Antibody Fv edits against Cronobacter CpmK

The chosen site on CpmK, a protein from Cronobacter, poses a problem of mixed chemistry. Acidic and polar side chains lie among hydrophobic ones, across helices, strands and loops, so an antibody Fv has to cover greasy surface without stranding polar groups. All structures and binding outcomes here were computed, not measured.

Target sequence: MRRLAALAILLISTSSMAQQTAPYRARLQQALNAQSLCLGETAWPVTSRAGADVWLHARMEALVDAGLVVSRREGPQKRWTLTPTGRAEFHRHHDFCYGKMRVRTLEIKPQRDGIQAIFTYDIPALPHWAKTPSLRMADSELDNLISGIDNVHYQAVFIRENNGTLRLARGPEPLDLLY

Starting Fv: VH: QVQLQESGPGLVKPSETLSLTCTVSGGSISSIGFYWGWIRQPPGKGLEWIGSIRFSGRTYYNPSLKSRVTISVDTSKNQFSLKMNSMTAADTAVYYCARVAILIFDSDGRHRSQLVKYWGQGTLVTVSS VL: QSALTQPPSVSGAPGQRVAISCTGSSANISSRSGRHWYQQLPRTAPKLLIYGSNNRPSGVPDRFSGSQSGTSASLVITGLQPEDEADYFCQSNLGLGSFLVFGTGTKVTVL

Co-folded model of the target and the binder:
């Protein structure tokens, strides 16, 4: 009798806490799943005069180092085209996408104007090309996101609607942006 | 809370090198989520981003200034620095250090954007003989 | 020529509405890059006012609002107050990624 009652209390407590956070984790993950992380290189081929836009040339050569494009000099110009690997990566999204955030840790805090979710993330199945050192040097967002895996805290704010659904009212965004 | 304070000379002679240091307090310069930047403002004029650095040493420079700018970090002192060579009267400005953040997501879907939440007080640097 | 162009000045009486435009060059400014706004009171450092086109940091009054359509953005001040007299800068990134670019700046005068 007493051992069964103690076990029931423990099971009720753990189920209640899991039930409290589960809908927020699911809704947050749904929002993150809708937004692929991508380099933003949507137009190919790329052509530029030698000695012109230094940052364009540096970025394109970083994509060569990553195996996604190849360069060819055409007189006073340079031309970058997709490799077979680059074309395969480009086919699905018309961009070079390297993953989606997956929620790791999650803390829920009530607020005056909603419910704050504070989370860390990882990026599962991060492709090898995204880890290329020169590409990370050329793309600060890629480098920031990879460096922040299981470390940088993000936030989102939800509002519970009358029908019980959760509406994303703010974020996801870095927590430290406001701190 | 994070605070930034510039230090360095207020007067530099033409053709010489400017050297400024920013001391970070209330937070760590080794914090992974941030970049540490320099921004200047000539008197009565607009803002110009000079460059940014991560604690790992990765740098990003304004292309118009890159040939004469070096930004470095000293994690043991919780500081980062600006060196700018070949100063001229056109370089007279208030120089700010800054903590730069990255916003990845917004209401339009994916947005790539850097912004500045925290600014130093600014230090006037005058280039005069 | 700056990649982000703002009017040099706007003015309004207390309680009125003013709007500040920030027009991006289509060659250099991505329509997918956010717009941030800074208020600079006299003899002070700039202060983040609006980020990600329409988000207000804690402590910014709701009379400040932002919007973005394509490469153009707007800051709106409703119920203009004397303390709103300042310089306002928009800011974004160049379309290839990592560079911060500031608009030409707008002086708001309260009549």
């Amino acid at each position: 009798m007493r051992r069964l009652a103690a076990l029931a209390i423990l099971l009720i407590s753990t189920s209640s806490m899991a039930q409290q956070t589960a809908p927020y984790r699911a809704r947050l993950q749904q929002a993150l799943n809708a937004q692929s992380l991508c380099l933003g290189e949507t137009a190919w081929p790329v052509t530029s005069r030698a000695g012109a836009d230094v940052w364009l040339h540096a970025r394109m050569e970083a994509l060569v180092d990553a195996g996604l494009v190849v360069s060819r000099r055409e007189g006073p110009q340079k031309r970058w085209t997709l490799t077979p690997t680059g074309r395969a990566e480009f086919h699905r999204h018309h961009d070079f996408c390297y993953g989606k955030m997956r929620v790791r840790t999650l803390e829920i805090k009530p607020q005056r104007d909603g419910i704050q979710a504070i989370f860390t993330y990882d990026i599962p199945a991060l492709p090898h090309w995204a880890k290329t050192p020169s590409l990370r040097m050329a793309d600060s967002e890629l480098d920031n996101l990879i460096s922040g895996i299981d470390n940088v805290h993000y936030q989102a704010v939800f509002i519970r609607e009358n029908n019980g659904t959760l509406r994303l009212a703010r974020g996801p965004e870095p927590l430290d942006l406001l701190y | 809370q994070v605070q930034l304070q510039e230090s360095g000379p207020g007067l530099v002679k033409p053709s010489e090198t400017l050297s400024l240091t920013c001391t970070v307090s209330g937070g760590s310069i080794s914090s992974i989520g941030f970049y540490w930047g320099w921004i200047r403002q000539p008197p009565g004029k607009g803002l110009e981003w000079i460059g940014s650095i991560r604690f790992s040493g990765r740098t990003y420079y304004n292309p118009s200034l890159k040939s004469r700018v070096t930004i470095s970090v000293d994690t043991s002192k919780n500081q980062f620095s600006l060196k700018m060579n070949s100063m001229t009267a056109a370089d007279t400005a208030v120089y700010y250090c800054a903590r730069v953040a990255i916003l990845i997501f917004d209401s339009d879907g994916r947005h790539r954007s850097q912004l500045v939440k925290y600014w130093g007080q600014g230090t006037l640097v005058t280039v005069s003989s | 020529q700056s990649a982000l162009t703002q009017p040099p000045s706007v003015s309004g009486a207390p309680g009125q509405r003013v709007a500040i435009s920030c027009t991006g060059s289509s060659a250099n400014i991505s329509s997918r890059s956010g717009r941030h706004w800074y208020q600079q009171l006299p003899r002070t450092a700039p202060k983040l006012l609006i980020y990600g086109s329409n988000n207000r940091p804690s402590g910014v009054p709701d009379r400040f609002s932002g919007s973005q359509s394509g490469t153009s953005a707007s800051l709106v001040i409703t119920g203009l107050q004397p303390e709103d007299e300042a310089d306002y800068f928009c800011q974004s990134n160049l379309g290839l990624g990592s560079f911060l670019v500031f608009g030409t700046g707008t002086k708001v005068t309260v009549l």

Binder residues carry HC (heavy chain) or LC (light chain), and residues without a prefix are the target's. Numbering is sequential along each chain and follows no antibody scheme.

Candidate 1. HC I102F+R112Y changed two CDR-H3 residues. HC Ile102 lay against Glu141 and Asn144. HC Arg112 formed salt bridges with Asp139 and Glu141 and hydrogen-bonded to the backbone of Cys38 and Leu39, close to the positive Arg59. There was reason to expect binding neither stronger nor weaker, and the starting design stayed. HC Phe102 also reached Ser140, while HC Tyr112 only rested on Glu141. Added packing and relief from charge repulsion may have offset the lost polar bonds.

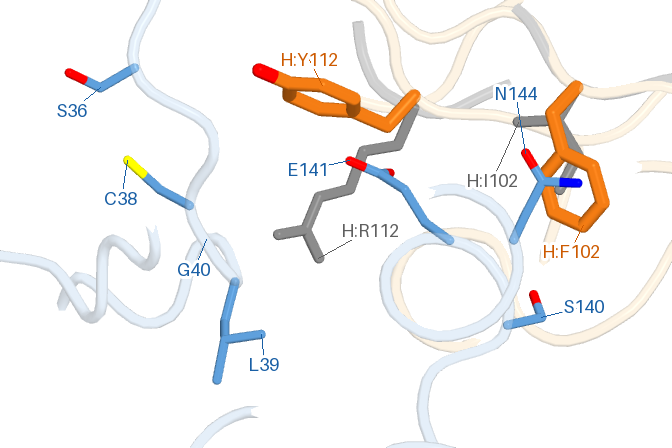
HC I102F+R112Y near target Cys38, Leu39, Ser140, Glu141 and Asn144, with old side chains gray, new ones orange and target residues blue. In every panel, a dashed line is a polar contact in that particular model; only those that persist from model to model count as bonds in the text.

Candidate 2. HC F105G+G109S also fell in CDR-H3. HC Phe105 sat among Leu32, Gln35, Met101, Tyr154 and Pro172, while HC Gly109 grazed Gln35. The variant was predicted to be strongly affinity-lowering and was dropped. No reliable bound arrangement emerged, so new contacts could not be read. Removing the ring from a largely hydrophobic patch was the likelier cause, though either edit could have changed the loop's shape.

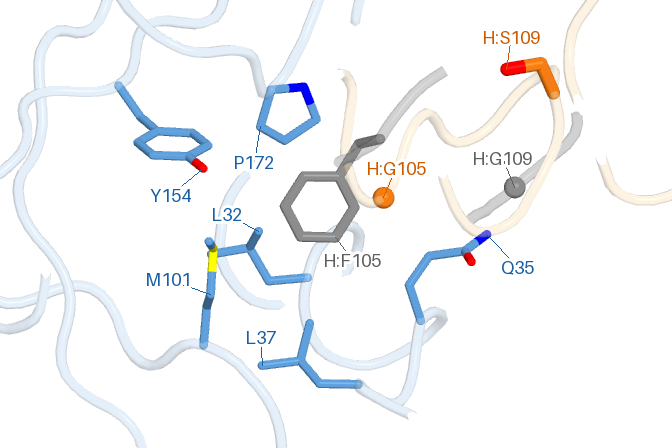
HC F105G+G109S with target Leu32, Gln35, Met101, Tyr154 and Pro172.

Candidate 3. HC L115V+Y118F trimmed the end of CDR-H3. HC Leu115 touched Leu177, and HC Tyr118 lay against Tyr179 and hydrogen-bonded to its backbone. When introduced, the pair had little effect on predicted binding and was not kept. HC Val115 hardly reached Leu177, while HC Phe118 lost the hydrogen bond but covered Leu178 and Tyr179. Against this hydrophobic tail, the ring seemed to matter more than its hydroxyl.

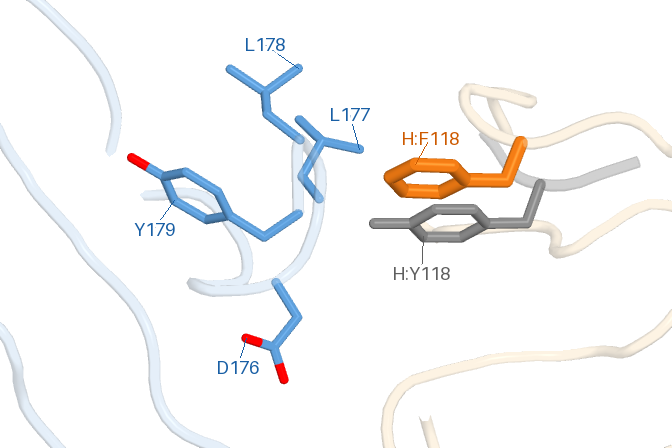
HC Y118F beside target Leu177, Leu178 and Tyr179.

Candidate 4. HC Y35R+L103I edited CDR-H1 and CDR-H3. HC Tyr35 rested on Ser140 and hydrogen-bonded to its backbone, and HC Leu103 brushed Glu173. Computed against the best design so far, the outcome was negative for binding, and the pair was discarded. HC Arg35 kept both interactions with Ser140 and HC Ile103 met Leu177, while HC Arg112 lost its bond to Cys38. These modest shifts did not clearly explain the decline.

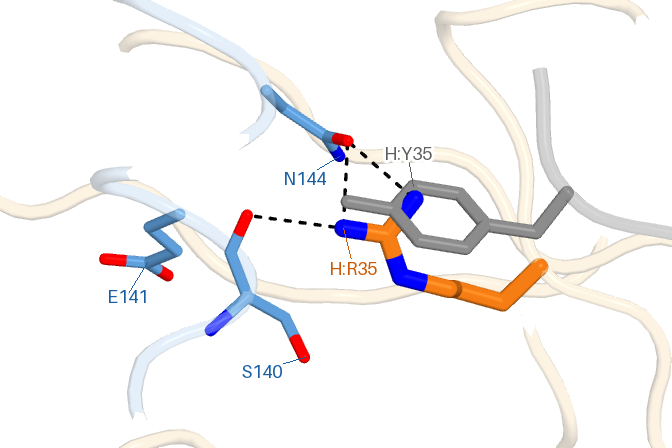
HC Y35R near target Ser140, Glu141 and Asn144.

Candidate 5. Consider HC Q114W + LC F99T, in CDR-H3 and CDR-L3. HC Gln114 hydrogen-bonded to Ser140, and LC Phe99 leaned on Trp55. Predicted affinity was neither raised nor lowered, so the starting design remained. HC Trp114 spread over Ser140 and Asn144 without the hydrogen bond, and LC Thr99 scarcely reached Trp55. A gain at one site may have cancelled a loss at the other.

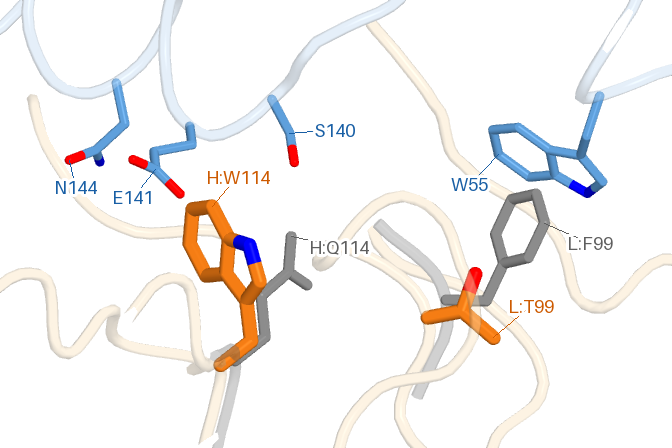
HC Q114W + LC F99T with target Trp55, Ser140 and Asn144.

Candidate 6. HC D106S+S113G replaced two CDR-H3 residues that had no consistent contact with the target. There was reason to expect stronger binding, and this became the best design so far. HC Ser106 formed a backbone hydrogen bond with Gln35, while HC Gly113 still made no lasting contact. Removing a negative charge near an acidic site may have helped, as may the backbone freedom of glycine; the two were not tested apart.

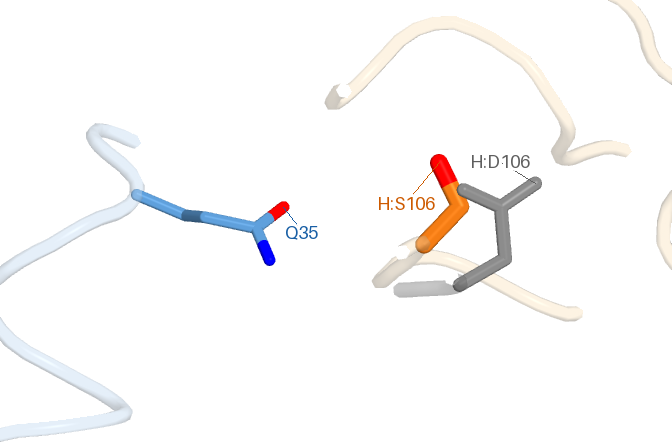
HC D106S beside target Gln35.

Candidate 7. HC L103E + LC G95M edited CDR-H3 and CDR-L3. HC Leu103 lightly touched Glu141, Glu173 and Leu177, and LC Gly95 skimmed Trp55. The variant was predicted to lower affinity sharply and was set aside. HC Glu103 sat close to Glu173, and LC Met95 lay against Leu56. Repulsion between the carboxylates was a plausible cause, although replacing the glycine could also have strained CDR-L3.

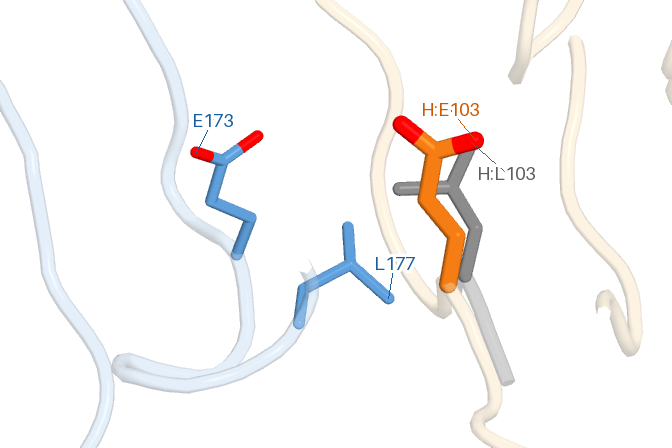
HC L103E near target Glu173 and Leu177.

Candidate 8. HC Y118N + LC Y51S replaced two tyrosines. HC Tyr118 held Tyr179 through packing and a bond to its backbone. LC Tyr51, in the framework, hydrogen-bonded to Arg170 and Glu173 and covered Leu177 and Leu178. Once introduced, the pair impaired modelled binding and was not retained. Neither new residue held on to the target, and HC Arg99 lost its bond to the Asp176 backbone. Small polar side chains probably left the tail uncovered, a loss that new contacts elsewhere did not repay.

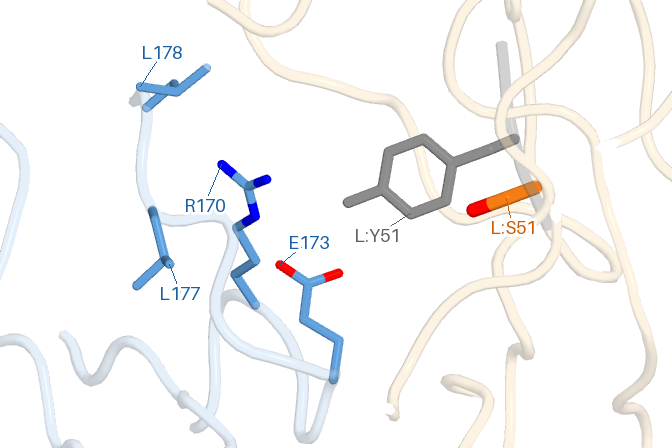
LC Y51S with target Arg170, Glu173, Leu177 and Leu178.

Candidate 9. HC F105L + LC F99Y altered two phenylalanines. HC Phe105 contacted Leu32, Gln35, Leu37, Met101, Tyr154 and Pro172, and LC Phe99 contacted Trp55. Against the best design so far, the computed outcome was flat, and neither edit was kept. HC Leu105 retained Gln35, Met101 and Pro172, while LC Tyr99 left the target. Leucine apparently filled enough of the patch, perhaps aided by a new salt bridge from HC Arg99 to Asp176.

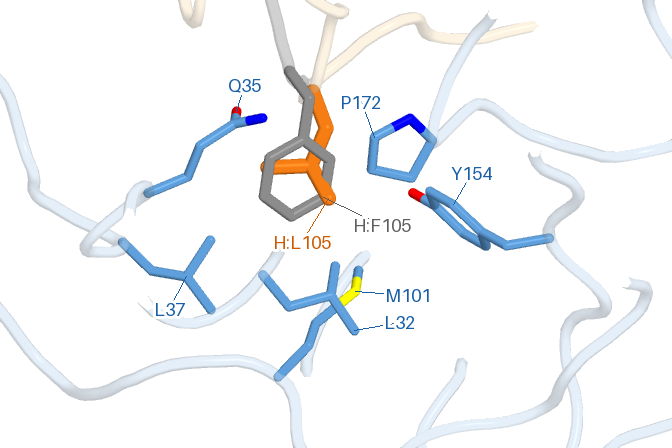
HC F105L among target Leu32, Gln35, Leu37, Met101, Tyr154 and Pro172.

Candidate 10. Consider HC G33A+I102L, in CDR-H1 and CDR-H3. HC Gly33 made a backbone hydrogen bond with Asn144, and HC Ile102 lay against Glu141 and Asn144. Predicted affinity rose, and both edits were carried forward. HC Ala33 kept the bond and added contact with Val152, while HC Leu102 kept the isoleucine's partners. HC Tyr35 and HC Arg54 also gained contact with Asn144. Together, the small hydrophobic changes probably tightened the fit around this helix.

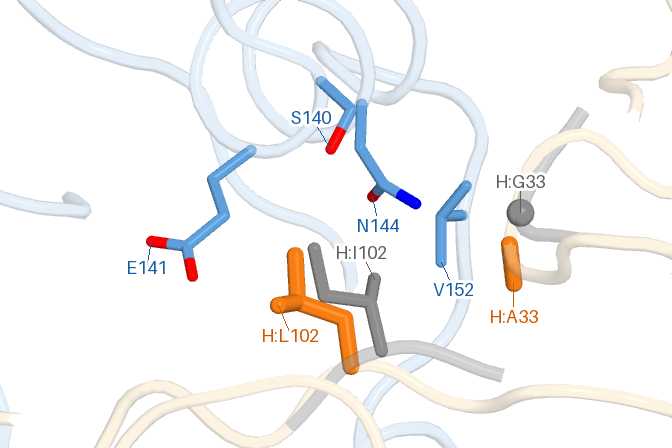
HC G33A+I102L with target Glu141, Asn144 and Val152.

Candidate 11. HC F34Y+Y61V edited CDR-H1 and CDR-H2. HC Phe34 rested against Asp176, and HC Tyr61 had no regular target partner. Binding was expected to be weaker, and the pair was dropped. HC Tyr34 added a hydrogen bond to the Asp176 backbone, and HC Val61 grazed Trp55. However, HC Tyr35 lost its bond to Asn144, HC Arg54 its packing there, and HC Arg99 its bond to the Leu177 backbone. The new bond may have come at the expense of existing ones.

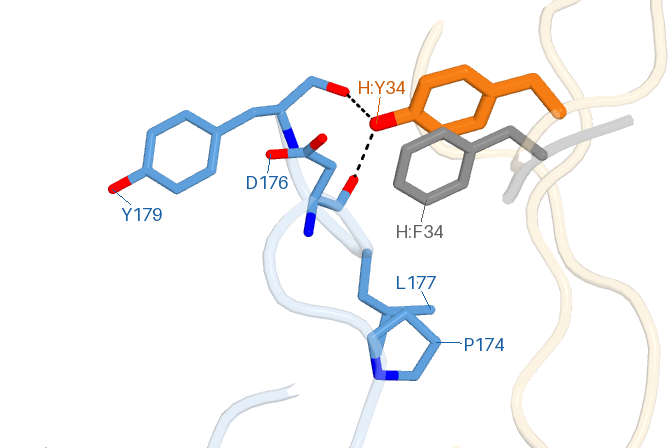
HC F34Y near target Asp176, Leu177 and Tyr179.

Candidate 12. HC Q114W was made alone, replacing the glutamine that hydrogen-bonded to Ser140. It was predicted to be affinity-enhancing and joined the best design so far. HC Trp114 kept a hydrogen bond to Ser140 and lay across Ser140 and Asn144, while HC Tyr35 gave up its Ser140 contacts. An indole can donate a hydrogen bond while covering much more surface than glutamine, which likely explained the gain. In candidate 5, LC F99T or the earlier background may have masked this benefit.

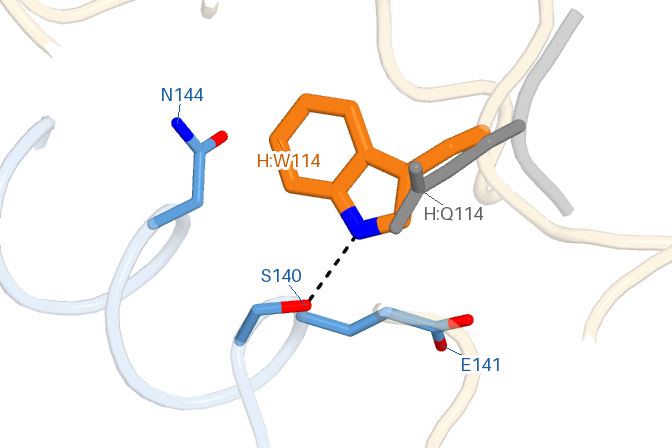
HC Q114W against target Ser140, Glu141 and Asn144.

Candidate 13. LC L96W+S98H enlarged two CDR-L3 residues. LC Leu96 contacted Trp55, Arg59 and Ala138, and LC Ser98 brushed Trp55 and Ser140. When introduced, the pair left predicted binding about the same and was not adopted. LC Trp96 hydrogen-bonded to Glu41 and reached Arg59, Leu63, Leu135 and Asp139, while LC His98 made a backbone hydrogen bond with Ser140. The wider footprint may simply have replaced what was given up at Trp55 and Ala138.

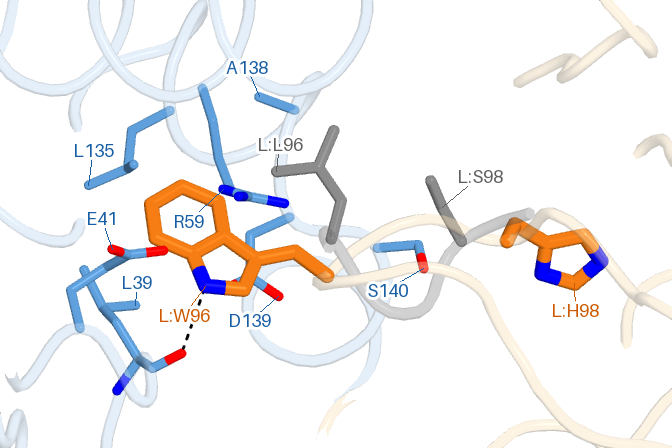
LC L96W+S98H near target Glu41, Arg59, Leu135, Ala138, Asp139 and Ser140.

Candidate 14. HC L103I+K117D changed CDR-H3 where it faced the target's tail. HC Leu103 just reached Leu177, and HC Lys117 lay along Leu178. The computed outcome was positive for binding relative to the best design so far, and both edits were kept. HC Ile103 settled against Leu177, while HC Asp117 contacted Leu177 and Leu178 and hydrogen-bonded to the Leu178 backbone. HC Arg99 moved its bond from the Leu177 backbone to that of Tyr179. A closer hold on the tail was the likely reason. HC L103I had also appeared in candidate 4, so its own share remained uncertain.

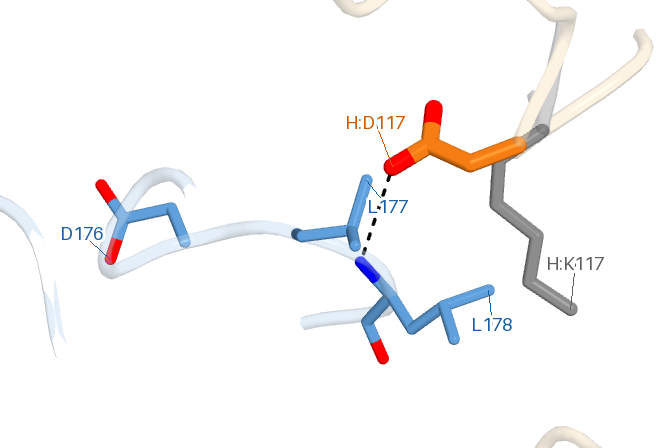
HC K117D beside target Asp176, Leu177 and Leu178.

Candidate 15. Consider HC I32L+F105I, in CDR-H1 and CDR-H3. HC Ile32 touched Ser147, Asn151 and Val152 and made a backbone hydrogen bond with Asn144. HC Phe105 sat among Leu32, Gln35, Met101 and Pro172. Predicted affinity fell steeply, and the pair was discarded. HC Leu32 kept the bond but packed only against Asn151, and HC Ile105 merely skimmed Gly171 and Pro172. Neighboring CDR-H1 contacts with Val152 and Asp176 also vanished. Since leucine had been tolerated at HC 105, isoleucine's branching near the backbone may have fitted poorly, though HC I32L could share the blame.

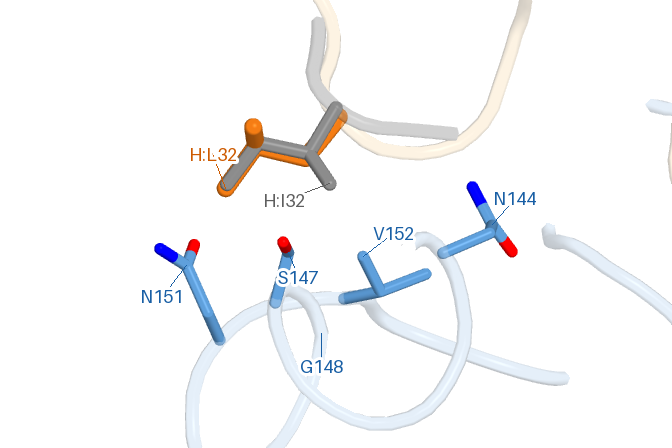
HC I32L near target Asn144, Ser147, Asn151 and Val152.

The best design overall was candidate 14, carrying HC G33A+I102L+L103I+D106S+S113G+Q114W+K117D with the LC unchanged. It was predicted to bind far better than the starting design, and its interface was modelled with confidence.

Final Fv: VH: QVQLQESGPGLVKPSETLSLTCTVSGGSISSIAFYWGWIRQPPGKGLEWIGSIRFSGRTYYNPSLKSRVTISVDTSKNQFSLKMNSMTAADTAVYYCARVALIIFSSDGRHRGWLVDYWGQGTLVTVSS VL: QSALTQPPSVSGAPGQRVAISCTGSSANISSRSGRHWYQQLPRTAPKLLIYGSNNRPSGVPDRFSGSQSGTSASLVITGLQPEDEADYFCQSNLGLGSFLVFGTGTKVTVL

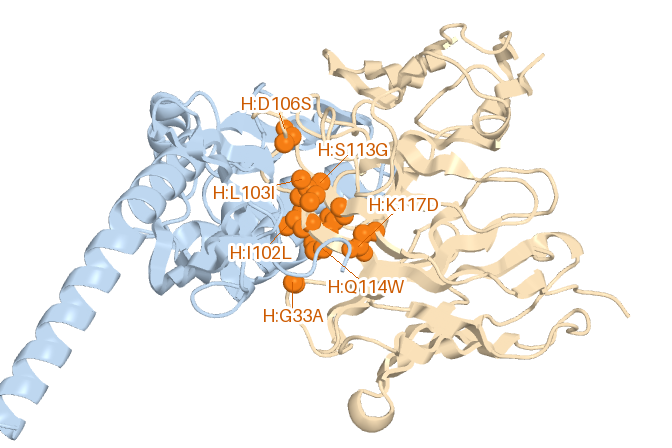
The whole final complex, with the target pale blue, the binder pale orange and side chains that differ from the start as orange spheres.

The predictions favored a binder that held three regions of CpmK. Along the stretch from Ser140 to Val152, they favored close hydrophobic cover from HC Ile32, HC Ala33 and HC Leu102, and especially tryptophan at HC 114, the only gain traced to a single edit. HC Arg54 and HC Arg58 paired with Asp143 but were never varied, while the salt bridge from HC Arg112 to Glu141 appeared replaceable. The patch around Leu32, Met101 and Pro172 suited phenylalanine at HC 105, with leucine tolerated. The tail from Asp176 to Tyr179 suited aromatic rings at HC 118 and LC 51, a hydrophobic residue at HC 103, and backbone hydrogen bonds from HC Arg99 and HC Asp117. Within CDR-H3, HC Ser106 and HC Gly113 were favored as a pair.

With the caution that each was tested alongside another edit, the predictions argued against glycine or isoleucine at HC 105, an acid at HC 103 beside Glu173, and small polar replacements for the rings covering the tail. Extra bulk in CDR-L3 brought no predicted gain, and an added hydrogen bond did not make up for disturbed contacts nearby.